Design review of a minibinder against a LuxR family transcriptional regulator

Target, a LuxR family transcriptional regulator from Pseudomonadota: MSEQTRVVIIDDHPFVREGLKQILTGQKDFMLVAEASSIADARLMISSRTPDVAVVDLALGPDDGSELVRWLRASHPDVRILVLSMQDEALYAENLLRLGVGGYVMKSVAGADFLAALRKVARGQRHVSASMSERLLSRLVRGRTPGKQEDPVSALTEREREVFHLIGAGTSTREISQRLNLSMKTVDAHRRHMREKLNLRSTSELIRYATRWVSEYASSMLVPP

Starting binder, 63 residues: MLDQILDIMIGIVRARRRQRRKIAAAGNPSKRDLFILRTLEEALPAYLLFYFDVEAEEKRRNN

Structure prediction before any mutation:
Amino acid sequence: MSEQTRVVIIDDHPFVREGLKQILTGQKDFMLVAEASSIADARLMISSRTPDVAVVDLALGPDDGSELVRWLRASHPDVRILVLSMQDEALYAENLLRLGVGGYVMKSVAGADFLAALRKVARGQRHVSASMSERLLSRLVRGRTPGKQEDPVSALTEREREVFHLIGAGTSTREISQRLNLSMKTVDAHRRHMREKLNLRSTSELIRYATRWVSEYASSMLVPP
Amino acid sequence: MLDQILDIMIGIVRARRRQRRKIAAAGNPSKRDLFILRTLEEALPAYLLFYFDVEAEEKRRNN
């Protein structure tokens, strides 16, 4: 008699996938039934053998993993969704929770915390961390304040935000390519799209904007110490 | 109704901040004080998710 929750992992980062597989292998209540590294592969696998839970990385190479989330909600509403993200960005979490995902966690979260979130989602409950809850509340409060405008960086996809954060941290194109397992051509394409979305005219402007944004983001935490 | 839920969440954050200060000032916090803190910490995510549920229902009824 199987009591195991059937899980699929959709993530194009080999080390992340292997780490999640190791975490799940030690757990008798879960069964990893498939893994995919692209939206196209995930759609085929999920259509042929529907899991109980999909663990979805928002950054899937050049693709935006939120497209997979929207497809799952429309085509397979019984599949529960746990989203993984590199960044603890309240705007993305807010939008995904409104789409009906079961949970949102950072990739850097400890294995025990990942498992706790996954178990909640598998039971049909929803998971939001306490720190994310505070950030989401802050966004809702600011939305009530006259004159507040949406951050232009919110127009970036999850992959583009990953690249943007690394640019703002002073990371070279080659190092970005290595860290994200993307070709340098793909990194340059993301940088071009960012310049277009942010209405920036040059690489130098992008670097300065990203550096300022990262500095201001780090210093503008909602809850002061 | 959404504004009322938001005000409740703000109150939870303020109450949790006060409780954290109380516990930090105590060398040996009571079981009751720790229980109150845990309850406040769990309440915020719960009310946030409720906010989104109410928001979604209002959006469906208006469209």

The site was mostly helical. The target's Leu136, Leu137, Leu140 and Val141 formed a hydrophobic strip, with Ser133 and Glu134 at one end and Arg144 at the other. Alongside lay Arg126 and Val128 in a loop, and Glu94, Leu97 and Arg98 on another helix.

The starting binder covered the strip with Leu6, Met9 and Ile10 from helix 1 and Leu48 and Tyr51 from helix 2, and made salt bridges around it. Below, residues numbered up to 63 are the binder's, and those from 94 upward are the target's. All structures and outcomes were computed, so experiments might show something different. Each trial modified the best design so far, the incumbent, and was compared with it.

1. After Leu6Phe and Tyr51His, the binder was predicted to hold the target more loosely than the incumbent did. Phe6 in helix 1 reached Leu137 and Val141 as well as Leu140 and Arg144, while His51 in helix 2 stayed against Leu140. However, Ile10 lost Val141 and Leu44 lost Glu134. The larger ring may have displaced its neighbours, or polar histidine may have suited the strip poorly. Neither substitution was kept.

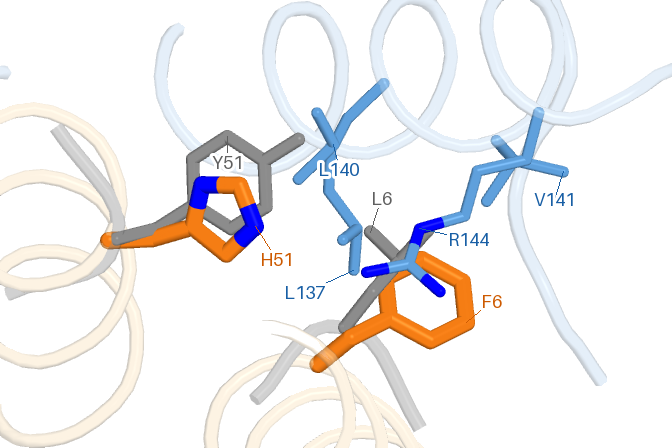
Leu6Phe and Tyr51His, with old side chains gray, new ones orange, and the target's Leu137, Leu140, Val141 and Arg144 blue. Each close-up shows one of several predicted models, with close polar atoms joined by dashes; a bond that most other predictions lack is treated as absent in the text.

2. Arg16Tyr was flagged for a predicted affinity gain. Arg16 in helix 1 had formed a salt bridge with the target's Glu134, whereas tyrosine lay against Ala130. Arg17 took over the bridge, Val13 met Glu134, and Glu41 also reached Ala130. The binder plausibly benefited from covering a small nonpolar surface while retaining the charge pair. This became the incumbent.

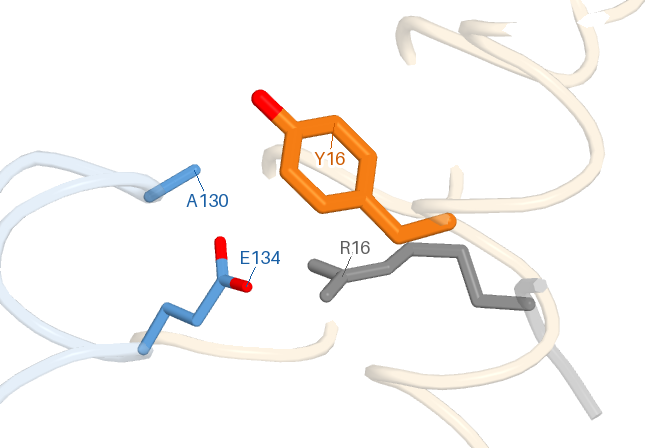
Arg16Tyr beside the target's Ala130 and Glu134.

3. Had Tyr51Phe been adopted, the predicted hold on the target would have been about equally tight. Without its hydroxyl, the ring still rested on Leu140 and also touched Arg144, suggesting that the hydroxyl contributed little. The incumbent kept Tyr51.

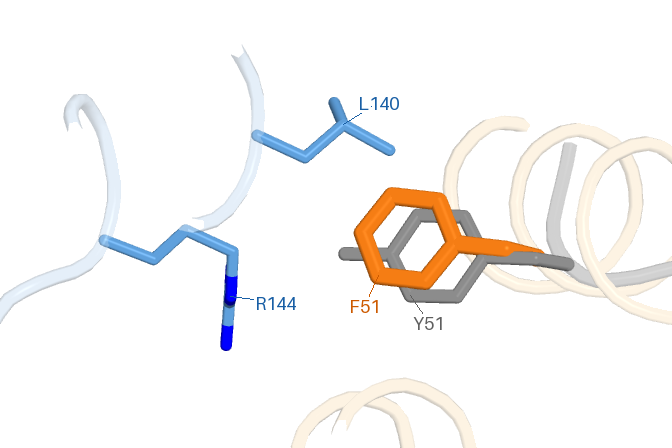
Tyr51Phe beside the target's Leu140 and Arg144.

4. After Gly11Pro and Glu41Gln, the modelled binder held on more tightly than the incumbent. Position 11 in helix 1 made no steady target contact before or after, and position 41 in helix 2 stayed against Ala130. Elsewhere, Asp7 gained a salt bridge with Arg144, and Tyr16 and Arg17 settled against Glu134, although some contact with Ser133, Leu136 and Leu137 was lost. The helices may have seated differently, but this trial alone could not apportion the credit. Both substitutions were carried forward.

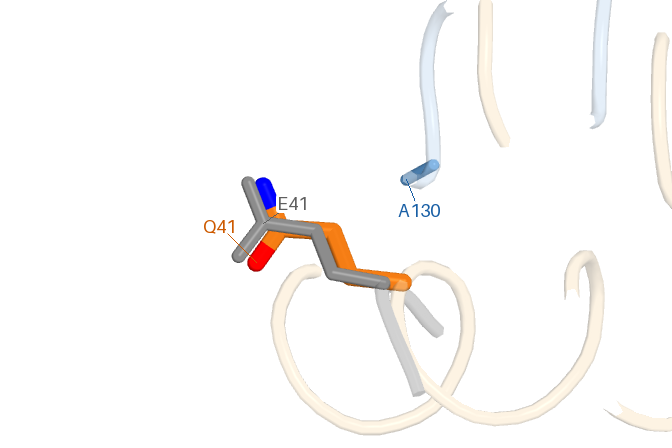
Glu41Gln beside the target's Ala130.

5. Arg17Asp with Glu55Asp was flagged for a large predicted affinity loss. Arg17 had paired with Glu134 and hydrogen-bonded to Ser138. Aspartate did neither, and its negative charge may have been repelled by Glu134. In helix 2, the shorter Asp55 kept the salt bridge with Arg98 but no longer lay along that side chain. The charge reversal seemed the likelier cause, though it was not tested alone. The incumbent stood.

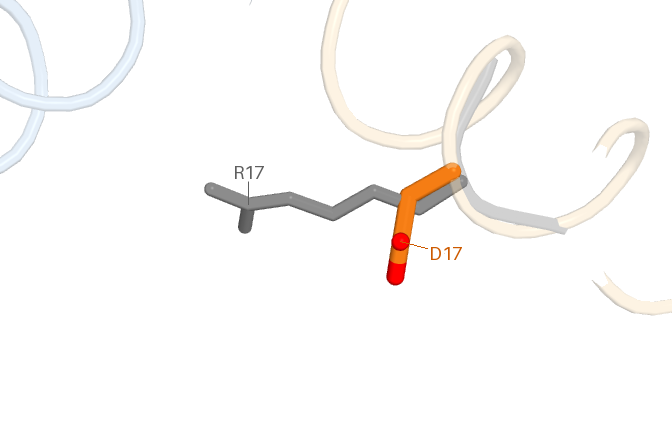
Arg17Asp, with the old binder laid onto the new pose and no target residue near enough to draw.

6. Had Leu6Phe and Phe52Trp been adopted, the target would have been held far more weakly, by prediction. Phe6 touched the same residues as leucine. Trp52 in helix 2 retained Glu94, Leu97 and Arg98 and added Leu136. Meanwhile, Asp7 lost its bridge to Arg144 and Ile10 again lost Val141. The extra bulk may have prevented close seating, with either ring potentially responsible. Both were dropped.

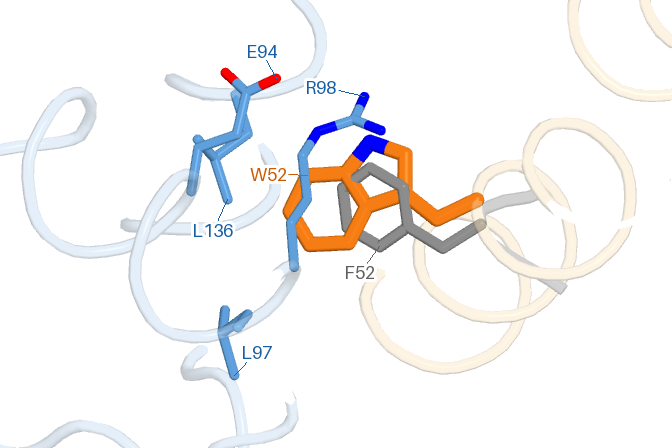
Phe52Trp among the target's Glu94, Leu97, Arg98 and Leu136.

7. After Pro45Ala, the computed hold was far looser than the incumbent's. Pro45 in helix 2 had nestled against Val128, Ala130 and Ser133, where the target's loop ran into a helix. Alanine only grazed Val128 and Ser133. Although alanine usually favors a helix, the proline ring apparently supplied a fit or backbone shape that mattered more. Pro45 stayed.

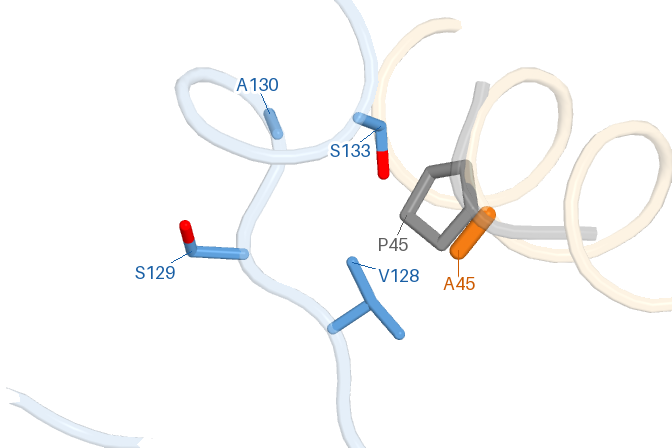
Pro45Ala beside the target's Val128, Ser129, Ala130 and Ser133.

8. Gln41Glu was flagged for a predicted affinity gain. Both side chains touched Ala130 and nothing else shifted, so the contacts did not explain the result. This reversion became the incumbent. It differed from the trial 2 design only by Gly11Pro, which tied the net improvement since then to that proline, perhaps acting through the shape of helix 1.

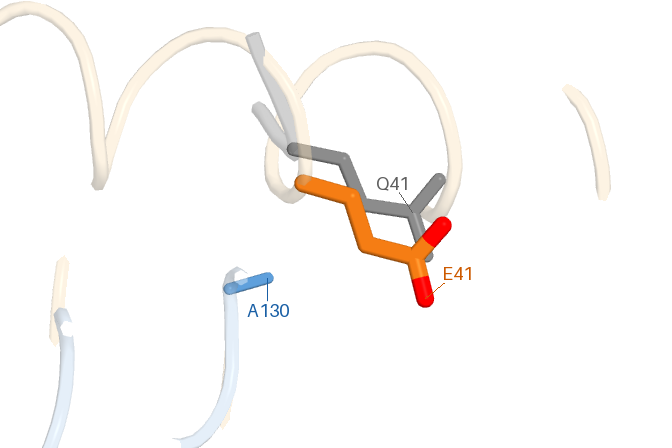
Gln41Glu beside the target's Ala130.

9. Had Glu41Arg and Glu55Gln been adopted, the expected hold would have been far weaker. Arg41 still touched Ala130, while neutral Gln55 had only a hydrogen bond to Arg98 in place of glutamate's salt bridge and packing. A new bridge from Arg20 to Glu134 evidently did not compensate. Both substitutions made the binder more positive, which may have suited this arginine-bordered site poorly. Neither was kept.

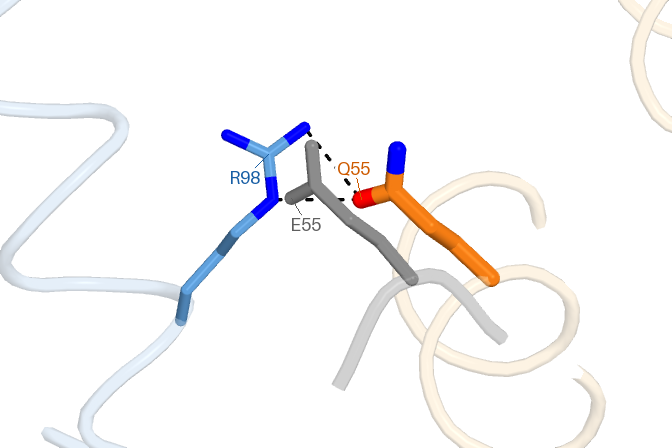
Glu55Gln beside the target's Arg98.

10. After Glu55His, the binder was predicted to hold on more loosely than the incumbent. Like glutamine, histidine hydrogen-bonded to Arg98 but gave up the salt bridge and close packing. With no other contact changed, this pointed to a preference for a long, acidic side chain opposite that arginine. Glu55 stayed.

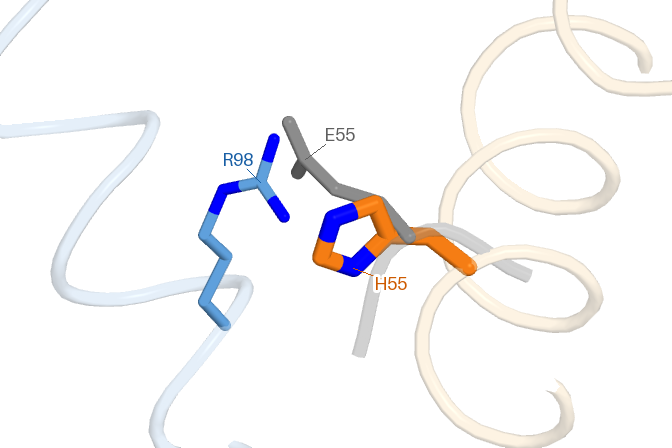
Glu55His beside the target's Arg98.

11. Asp53Thr was flagged for a predicted affinity loss. Asp53 in helix 2 had formed a salt bridge with Arg126 in the target's loop, and uncharged threonine found no lasting partner. Losing that charge pair was the simplest explanation. The incumbent stood.

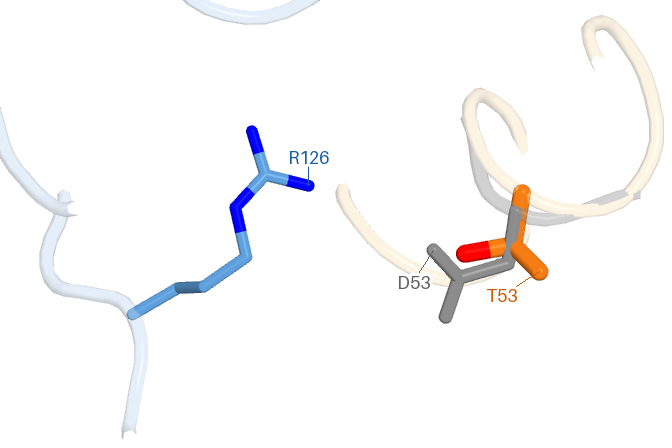
Asp53Thr beside the target's Arg126.

12. Had Val13Gly been adopted, the modelled hold would have been about as tight as before. Val13 in helix 1 had rested on Leu137, whereas glycine only brushed it and Glu134. Leu6 lost Val141, Leu48 lost Leu137, and Arg17 lost its hydrogen bond to Ser138. New contacts of Tyr16 with Ser131, Leu44 with Ser133 and Leu49 with Val128 may have offset these losses. Val13 was retained.

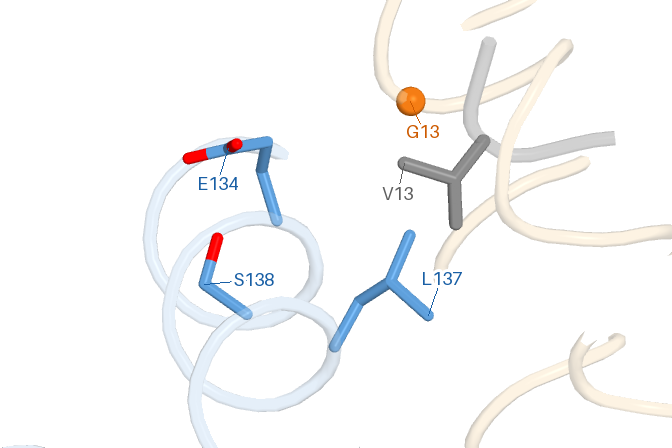
Val13Gly beside the target's Glu134, Leu137 and Ser138.

13. After Leu44Ala and Leu48Ile, both in helix 2, the predicted hold was looser than the incumbent's. Ala44 gave up Glu134 and scarcely reached Ser133. Ile48, branched nearer the backbone than leucine, kept Ser133 and Leu136 but lost Leu137. Leu6 and Ile10 picked up Leu137, apparently without making up for the thinner packing. The two effects were not separated, and both substitutions were dropped.

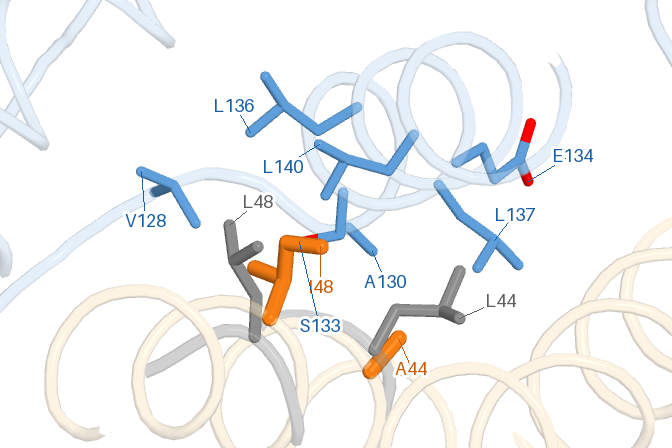
Leu44Ala and Leu48Ile with target residues including Ser133, Glu134, Leu136 and Leu137.

14. Val13Gly with Phe52Tyr was flagged as making little difference to predicted affinity. The rearrangement seen with Gly13 alone recurred. Tyr52 kept Leu97 and Arg98 but lost Glu94, suggesting that an added hydroxyl was tolerated without benefit. The incumbent stood.

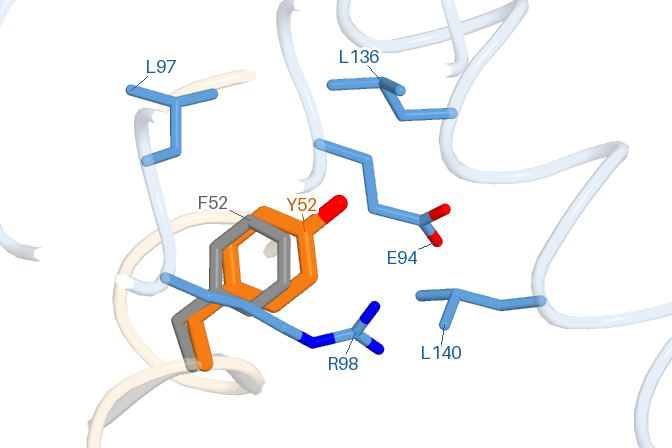
Phe52Tyr among the target's Glu94, Leu97, Arg98, Leu136 and Leu140.

15. Had Glu41Arg been adopted, the target would have been held more weakly, by prediction. Arginine kept the contact with Ala130, Arg20 gained a bridge to Glu134, and Asp3 lay against Arg144, so the contacts offered no clear cause. Glutamate had now outperformed both glutamine and arginine, consistent with a longer-range preference for negative charge. The larger loss in trial 9 suggested that Glu55Gln had added its own cost. Glu41 stayed.

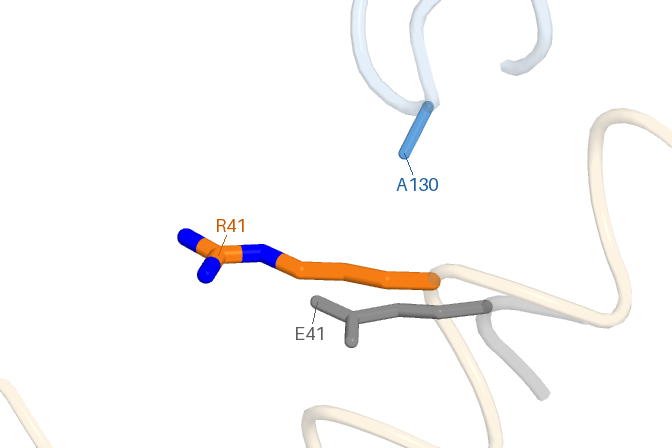
Glu41Arg beside the target's Ala130.

16. After Glu41Leu and Pro45Ser, the computed hold was far looser than the incumbent's. The binder could not be placed reliably, so its new contacts were unknown. The pair removed an acid and a proline ring that had both met Ala130. The loss agreed with earlier trials at these positions but could not be assigned to either substitution. Neither was kept.

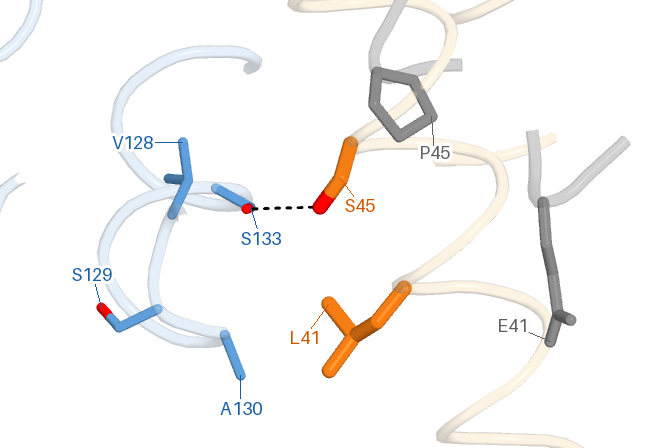
Glu41Leu and Pro45Ser with the target's Val128, Ser129, Ala130 and Ser133.

The best design overall came from trial 8 and differed from the start by Gly11Pro and Arg16Tyr. It was predicted to bind far better than the starting binder, with a confidently modelled interface.

Final binder: MLDQILDIMIPIVRAYRRQRRKIAAAGNPSKRDLFILRTLEEALPAYLLFYFDVEAEEKRRNN

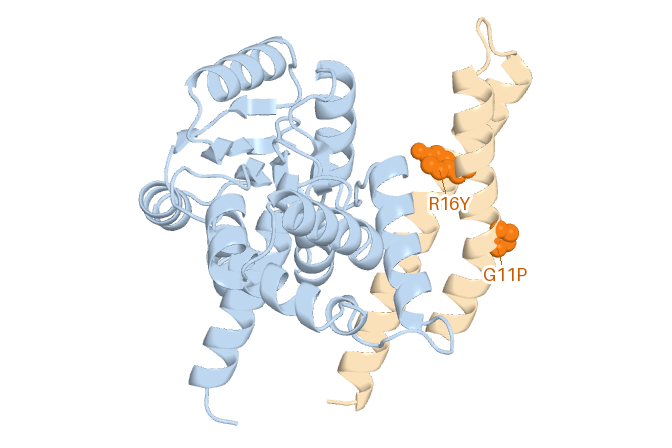
The final complex, with the target pale blue, the binder pale orange, and the side chains from Gly11Pro and Arg16Tyr as orange spheres.

The predictions favored medium-sized aliphatic side chains over the target's hydrophobic strip, supplied by the binder's Leu6, Met9, Ile10 and Leu48, with Leu44 nearby. Around the target's Ala130, they favored proline at binder position 45, tyrosine at 16 and glutamate at 41. Proline at 11 helped without a steady target contact. The charged rim was best matched by opposite charges: Arg17 for the target's Glu134, Asp53 for Arg126 and Glu55 for Arg98, while the untested Asp3 paired with Arg144. Positions 51 and 52 accepted phenylalanine or tyrosine, and 13 accepted glycine.

The predictions argued against giving up the ring at 45 or the negative charge at 41, 53 or 55. On the weaker evidence of paired substitutions, they also discouraged an acid at 17, bulkier side chains at 6 and 52, histidine at 51, and trimming or reshaping the leucines at 44 and 48.